The binder covers a patch of the bacterial copper resistance protein CopC where a short helix, bearing an exposed leucine and phenylalanine, lies beside strands and loops. Valines extend this nonpolar surface, and charged side chains border it. All structures and binding outcomes here come from computation, not measurement.

Target sequence: MKFRIVTGIILLIACAPVKTWAHAFPDHSEPTVGSTLRESPKIVKIWFDSYLESLFSSIEVFDQNQTRIDKKDGQVNEADPTLLSVNLPRLSPGLYTVRWVVVSRDGHKTEGDFKFRIEKP

Starting binder, a 91-residue minibinder with three helices: SKLARLQAELQEALKKADPSDPAARDEFLSKNRELKAAYKEFRREVGEEIAETTDPEERRELEALAAKVDYAIERMEELYEKFLAEQRAHQ

The predicted pose of the binder on its target:
Amino acid sequence: MKFRIVTGIILLIACAPVKTWAHAFPDHSEPTVGSTLRESPKIVKIWFDSYLESLFSSIEVFDQNQTRIDKKDGQVNEADPTLLSVNLPRLSPGLYTVRWVVVSRDGHKTEGDFKFRIEKP
Amino acid sequence: SKLARLQAELQEALKKADPSDPAARDEFLSKNRELKAAYKEFRREVGEEIAETTDPEERRELEALAAKVDYAIERMEELYEKFLAEQRAHQ
Repeated sequence: MKFRIVTGIILLIACAPVKTWAHAFPDHSEPTVGSTLRESPKIVKIWFDSYLESLFSSIEVFDQNQTRIDKKDGQVNEADPTLLSVNLPRLSPGLYTVRWVVVSRDGHKTEGDFKFRIEKP
Repeated sequence: SKLARLQAELQEALKKADPSDPAARDEFLSKNRELKAAYKEFRREVGEEIAETTDPEERRELEALAAKVDYAIERMEELYEKFLAEQRAHQ
């Protein structure tokens, strides 16, 4: 509970100047937080406002049954260490939850989640 | 495969690590030590390969790998010390 409350507070702070830039917070994502998509996305990407430690950073995607459905190949991009991504198989229409845990290069752990939906054709 | 398995275990332990849960933080510290030890063993093996190679391109590739492994060990040491200091502050 406290980490999700902190995540909510952190998202509000992300609109402020970068005085907390030691902690990594999401800047934007694909899919966009809370979006409804017409097609199954092939990848989830989250761009953070700070560089990430690849060894300690992870991203997972769950369906409505809390079943993990991503390809388990989450990674921090080598050319852009603010970018965390994971590949997806073809997904059925439904609601999906992206959960992430990251460590900034200054050693601060943050975590959060967001949802996206795939509508029926 | 051993390094990938240990990294996955470390990441799982990190998800559970919380300042209010000393046992979960102890598990993270233990997994960090285990992965670091495996990285140091791998680094030693890479060093032996560098000493044995006669191909300049292979040597350059091995040296780049060694640098990546050294960086990873450094990052594990720094995070370990940070979590250990935080754990001590809660005891």

The binder's first helix runs past the target's L55, F56, E60 and K109. Its second helix touches F56, and its third reaches E53, L55, F56 and the loop around R105 and G107. Each mutant is made from the baseline, the best design so far, and compared with it.

The first mutant changes L to I at position 14, for a predicted loss. In the first helix, isoleucine keeps the leucine's packing against the target's F56 and K109 and its backbone hydrogen bond to K109. Elsewhere, however, the binder's F28 leaves the target's F56, and its K82 leaves G107. Branching closer to the backbone may shift how the helices sit.

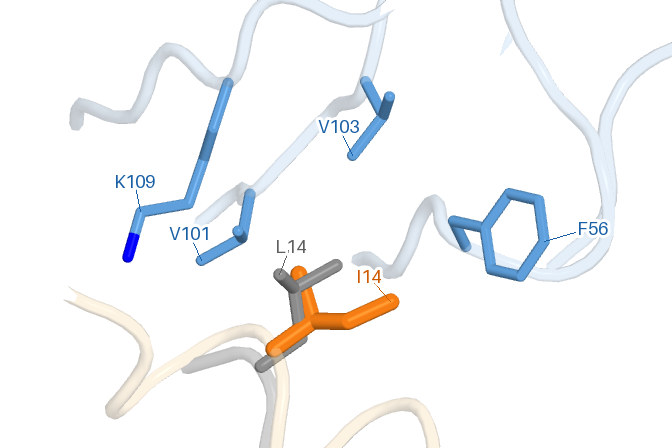
L to I at position 14 near the target's F56, V101, V103 and K109, with the old side chain gray, the new one orange and target residues blue. Here and below, any dashes link polar atoms that lie close in one sampled model; some don't hold up in repeat predictions, and the text doesn't count them.

Changing F to Y at position 28 gives a large predicted loss. The original ring, on the second helix, packs against the target's F56. The mutant cannot be placed confidently on the target, so its contacts are unknown, but the added hydroxyl may be hard to accommodate in a nonpolar contact.

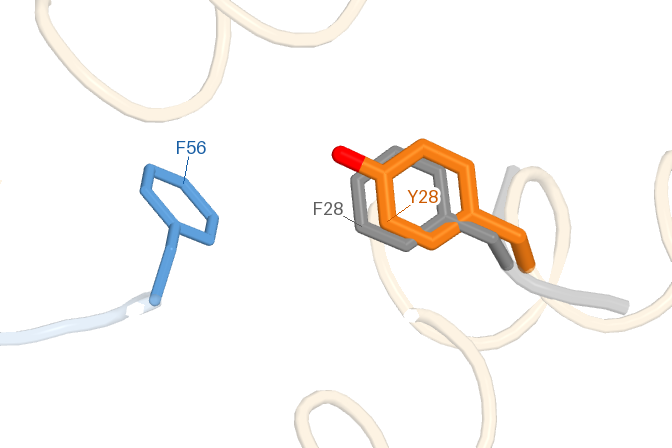
F to Y at position 28, overlaid on the earlier pose beside the target's F56.

With Q to M at position 7, predicted binding falls steeply, and no reliable complex emerges. The glutamine lies against the target's L55 from the first helix. Methionine might seem a natural partner for leucine, and that contact alone does not explain the result.

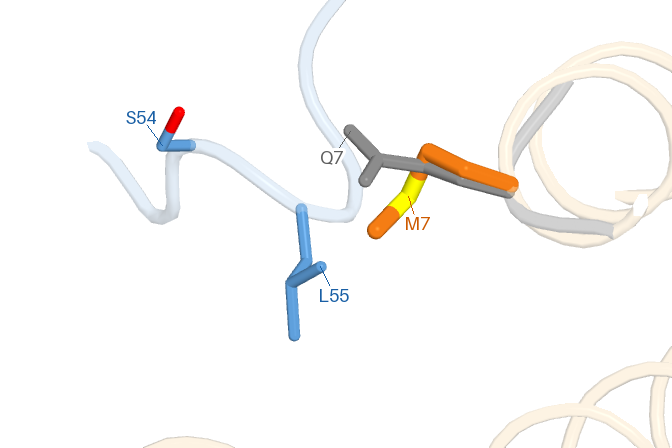
Q to M at position 7, overlaid on the earlier pose near the target's S54 and L55.

R to D at position 75 brings a large predicted loss and leaves the binding mode uncertain. From the third helix, arginine packs against the target's E53, forms a salt bridge with it, and hydrogen-bonds to the backbone of R105. Aspartate is much shorter and would probably bring a negative charge toward E53.

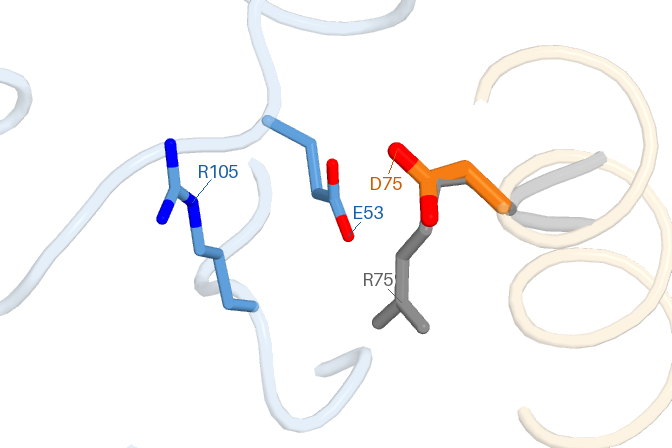
R to D at position 75, overlaid on the earlier pose with the target's E53 and R105.

The next mutant combines Q to L at position 7, P to L at position 19 and R to K at position 75. The predicted loss is large, with no dependable placement. The binder's Q7 lies on the target's L55, while its P19, in a loop, has no steady contact. Lysine keeps the charge at position 75 but lacks the forked tip that probably helps arginine engage both E53 and R105 on the target. Any of these changes could be responsible.

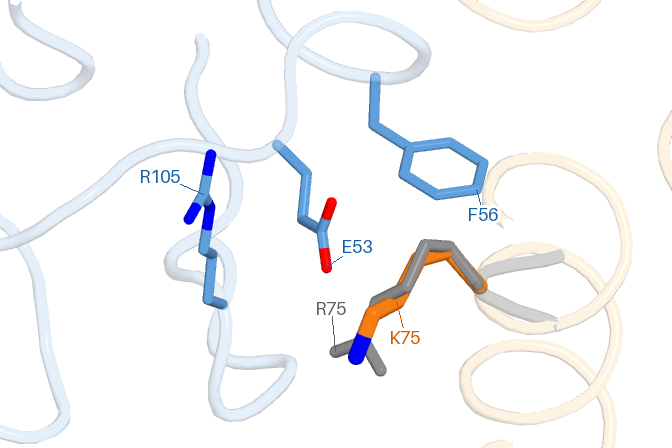
R to K at position 75, overlaid on the earlier pose near the target's E53, F56 and R105.

A large predicted loss follows Q to V at position 11. This first-helix glutamine hydrogen-bonds to the target's backbone at L55 and S57. Valine's side chain cannot make such bonds, which may be why the mutant finds no convincing fit.

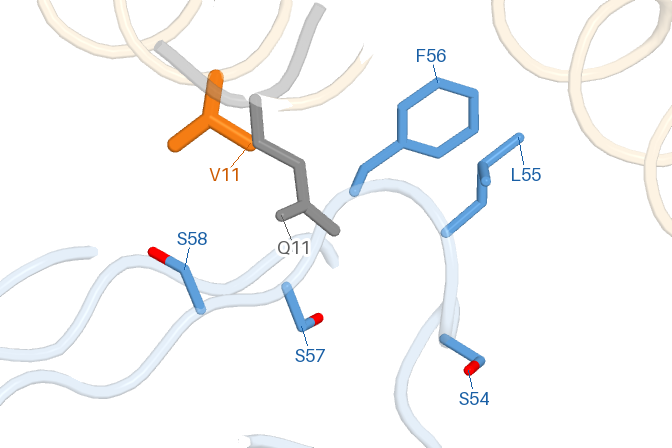
Q to V at position 11, with the target's residues S54 through S58.

Changing R to M at position 25 yields a predicted gain. Neither side chain makes steady contact with the target from this spot on the second helix, although the binder's L14 now also packs against the target's V101. Any benefit is presumably indirect, and the contacts do not reveal its cause. M25 joins the baseline.

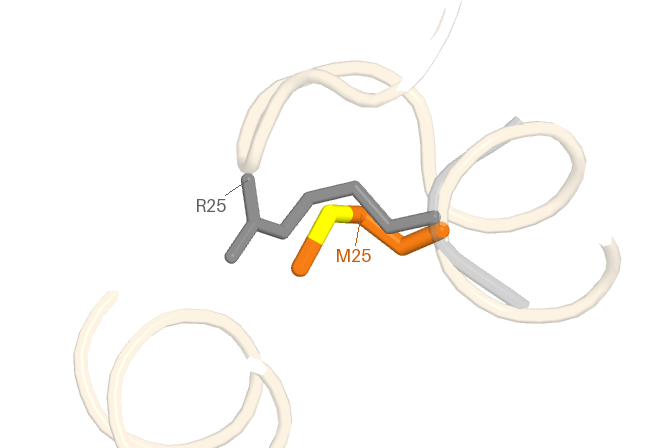
R to M at position 25, with no target residue close enough to be drawn.

A to L at position 72 produces a predicted gain. Alanine on the third helix only grazes the target's L55, whereas leucine packs against it, probably burying more nonpolar surface. The binder's Y39 also comes onto L55 and its K82 reaches the target's D106, though its K15 leaves V101. L72 is carried forward.

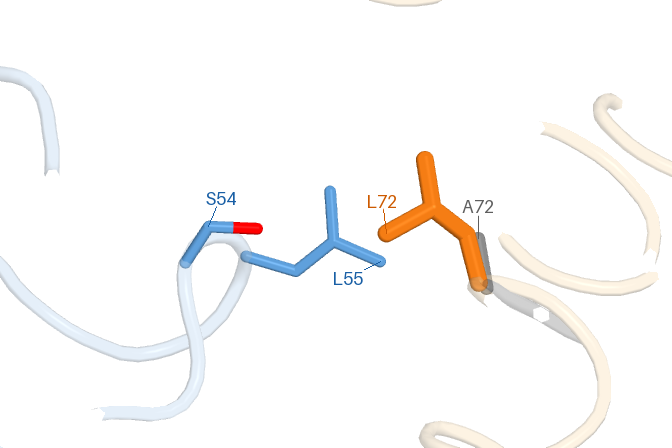
A to L at position 72 beside the target's S54 and L55.

Together, F to L at position 28, L to K at position 72 and F to I at position 83 give a large predicted loss, without a trustworthy complex. The mutant shrinks the side chain that meets the target's F56, puts a charge where leucine covers L55, and removes a third-helix ring that brushes G107 and K109. A charge against L55 is plausibly costly, but the effects cannot be separated.

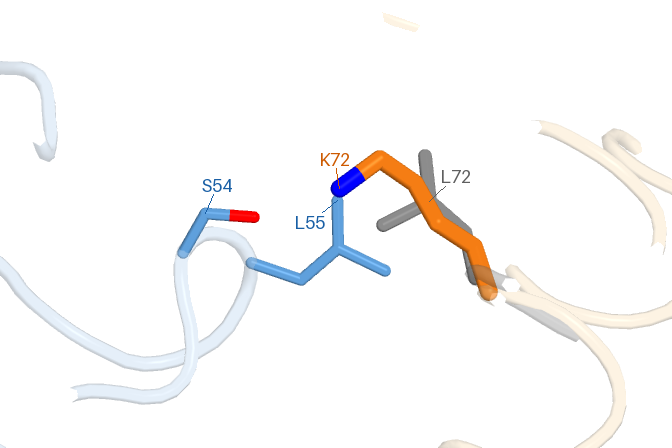
L to K at position 72, overlaid on the earlier pose beside the target's S54 and L55.

F to S at position 83 registers a predicted loss. Phenylalanine only skims the target's G107 and K109, and serine has no steady contact at all. Even at this edge, a large side chain may provide useful cover or support the binder's own fold.

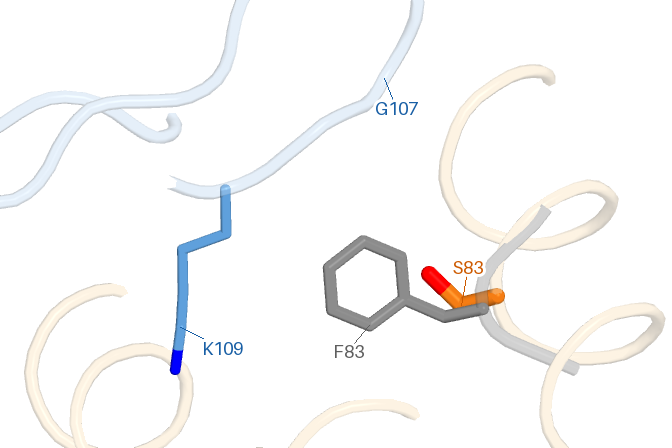
F to S at position 83 near the target's G107 and K109.

When L to A at position 14, K to Y at position 16 and R to F at position 75 come together, the predicted loss is large and the pose unresolved. In the baseline, the binder's L14 packs against the target's F56, V103 and K109, and its K16 hardly meets K109. Alanine would likely leave a gap, and phenylalanine cannot replace the salt bridge to the target's E53. How much each change matters is unknown.

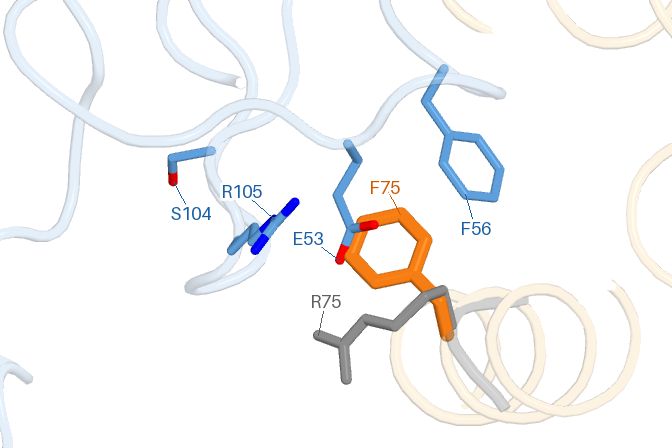
R to F at position 75, overlaid on the earlier pose near the target's E53, F56, S104 and R105.

Another mutant carries Y to E at position 71, L to A at position 72 and K to R at position 82, all on the third helix. It shows a large predicted loss. Glutamate gives up the tyrosine's faint touch on the target's R105. Alanine again barely reaches L55, and the binder's Y39 and F28 lose their packing on L55 and F56, respectively. Arginine stays on G107 and trades packing against D106 for a hydrogen bond to its backbone. Undoing the earlier gain at position 72 probably contributes.

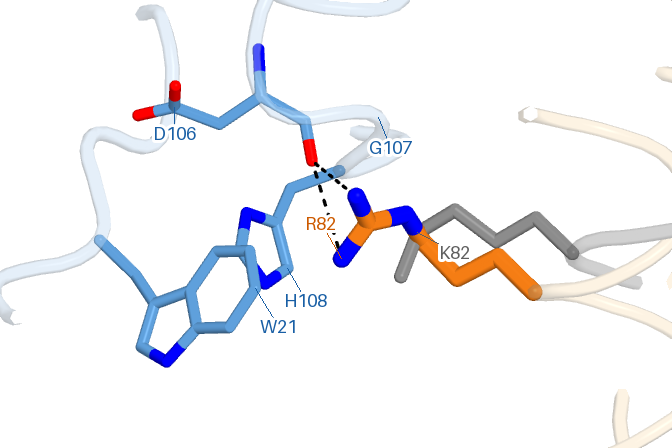
K to R at position 82 with the target's W21, D106, G107 and H108.

For L to F at position 14, the result is a large predicted loss, with no credible placement. A rigid ring may not fit where leucine sits among the target's F56, V103 and K109. Since isoleucine also fares worse, shape seems to matter here beyond hydrophobicity.

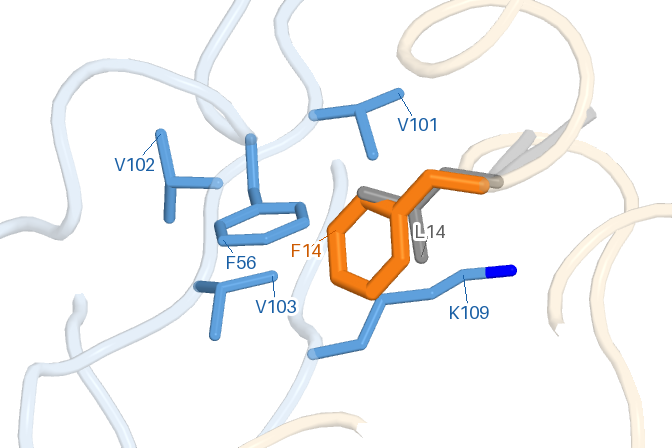
L to F at position 14, overlaid on the earlier pose among the target's F56, V101, V102, V103 and K109.

K to L at position 15 leads to a large predicted loss and an uncertain complex. This first-helix lysine forms a salt bridge with the target's E60, and its backbone hydrogen-bonds to K109. Leucine would remove the charge pairing, which may matter especially because the binder's own negative E12 starts out close to E60.

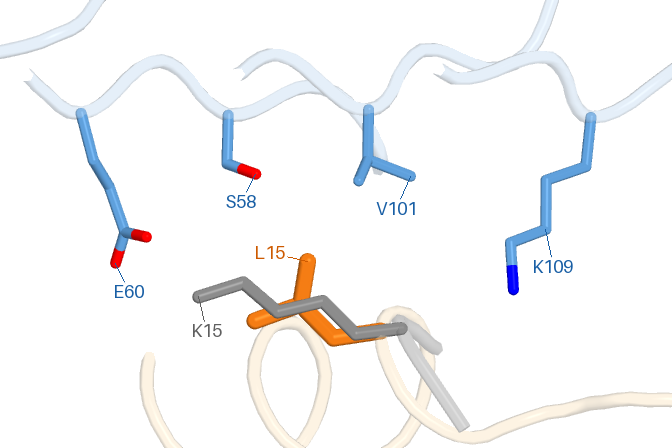
K to L at position 15 near the target's S58, E60, V101 and K109.

On its own, K to R at position 82 gives a predicted loss. Arginine keeps the lysine's packing against the target's D106 and G107 and adds a hydrogen bond to the D106 backbone. These contacts do not account for the outcome, a reminder that an extra hydrogen bond need not improve a design.

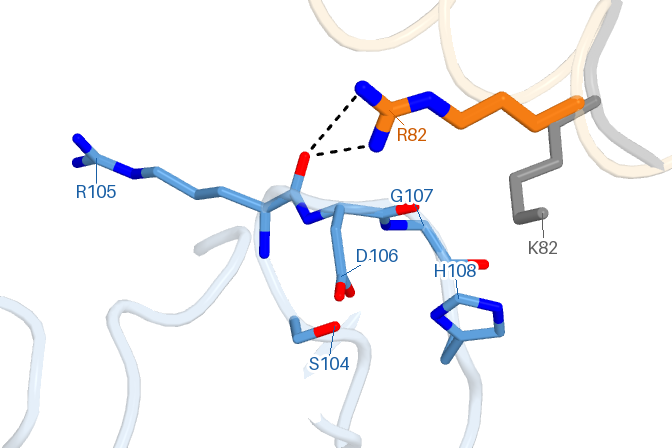
K to R at position 82 alongside the target's residues S104 through H108.

Combining N to Q at position 32, K to H at position 82 and F to Y at position 83 gives a predicted gain. On the second helix, the longer glutamine packs against the target's F56, which asparagine scarcely reaches. Histidine keeps G107 but releases D106. Tyrosine turns a glancing contact into packing on G107 and a hydrogen bond to its backbone.

Elsewhere, the binder's Q11, K15 and L79 gain packing on the target's F56, V101 and E53, respectively, while its M76 leaves F56 and its L79 leaves V103 and G107. Closer contact at positions 32 and 83 may help, but no single change can be credited. All three enter the baseline.

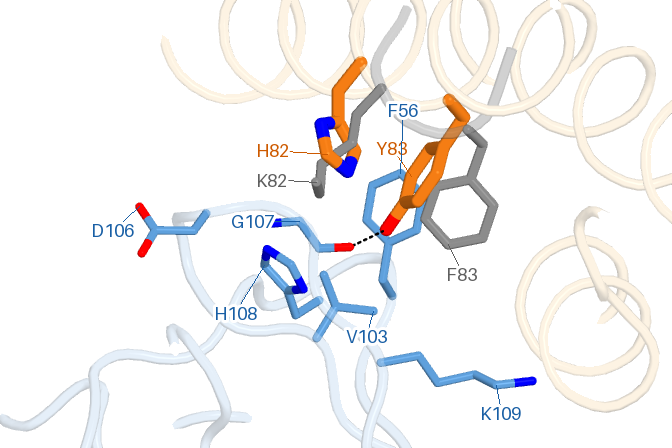
K to H at position 82 and F to Y at position 83, with the target's F56, V103 and D106 through K109.

Q to R at position 7, Q to L at position 32 and K to M at position 36 add up to a large predicted loss. Arginine stays on the target's L55 and adds a hydrogen bond to the S54 backbone, leucine stays on F56, and position 36 still has no steady contact. The binder's M76 regains F56, but its Q11, K15 and H82 lose their packing on F56, V101 and G107, respectively. This suggests a less favorable overall fit, without identifying the cause.

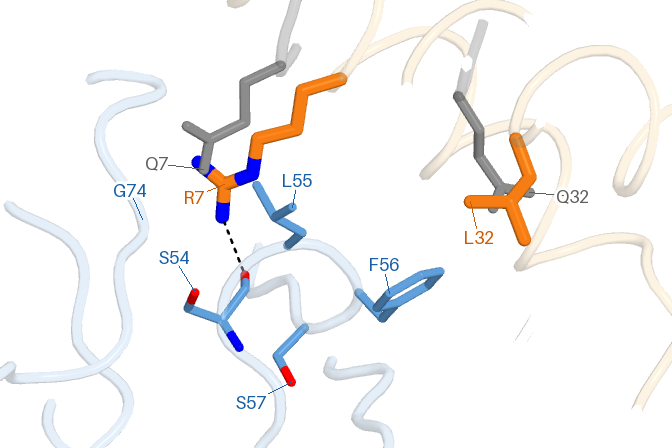
Q to R at position 7 and Q to L at position 32, with the target's S54 through S57 and G74.

With Q to R at position 11, L to R at position 79 and Y to F at position 83, there is a large predicted loss and no reliable pose. The mutant replaces the glutamine that bonds to the target's backbone at L55 and S57, charges a third-helix position packed against E53 and F56, and removes the hydroxyl that presumably bonds to G107. Bulky charged groups crowding F56 are a plausible problem, though no change is isolated.

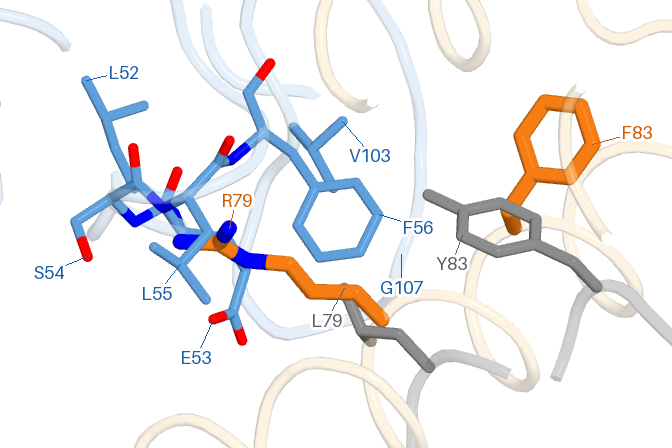
L to R at position 79 and Y to F at position 83, overlaid on the earlier pose with the target's L52 through F56, V103 and G107.

The best design overall carries M25, Q32, L72, H82 and Y83. It shows a large predicted gain over the start, and its interface is modelled with confidence.

Final binder: SKLARLQAELQEALKKADPSDPAAMDEFLSKQRELKAAYKEFRREVGEEIAETTDPEERRELEALAAKVDYLIERMEELYEHYLAEQRAHQ

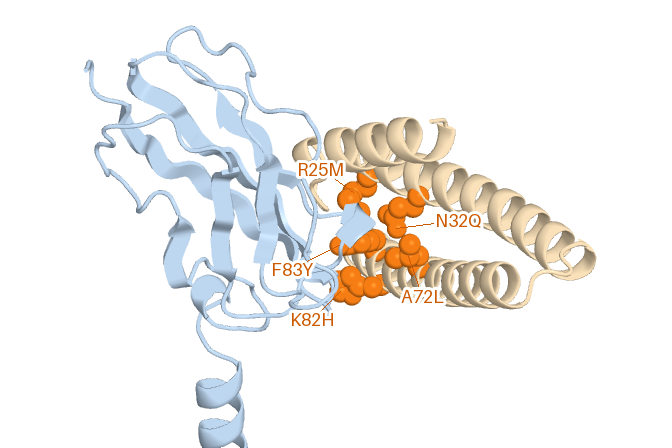
The final complex, with the target pale blue, the binder pale orange and side chains that differ from the start as orange spheres.

The predictions favor a binder that closely surrounds the target's L55 and F56. The binder's Q7, Y39, L72 and M76 cover L55, while its L10, Q11, L14, F28, Q32 and L79 enclose F56. Leucine is preferred over isoleucine or phenylalanine at position 14, and over alanine at 72. Phenylalanine is preferred over tyrosine at 28, and glutamine fares best among the side chains tried at 7.

Around this core, the predictions favor well-placed polar groups: glutamine at binder position 11 for the target's backbone, lysine at 15 for its E60, and arginine at 75 for its E53 and the R105 backbone. A ring at 83 suits the edge by the target's G107, with support for Y83, H82 and Q32 coming only as a set. The predictions argue against removing these salt bridges, swapping Q11 for a nonpolar residue, or placing arginine at 82, and, more tentatively, against new charges beside the target's L55 and F56.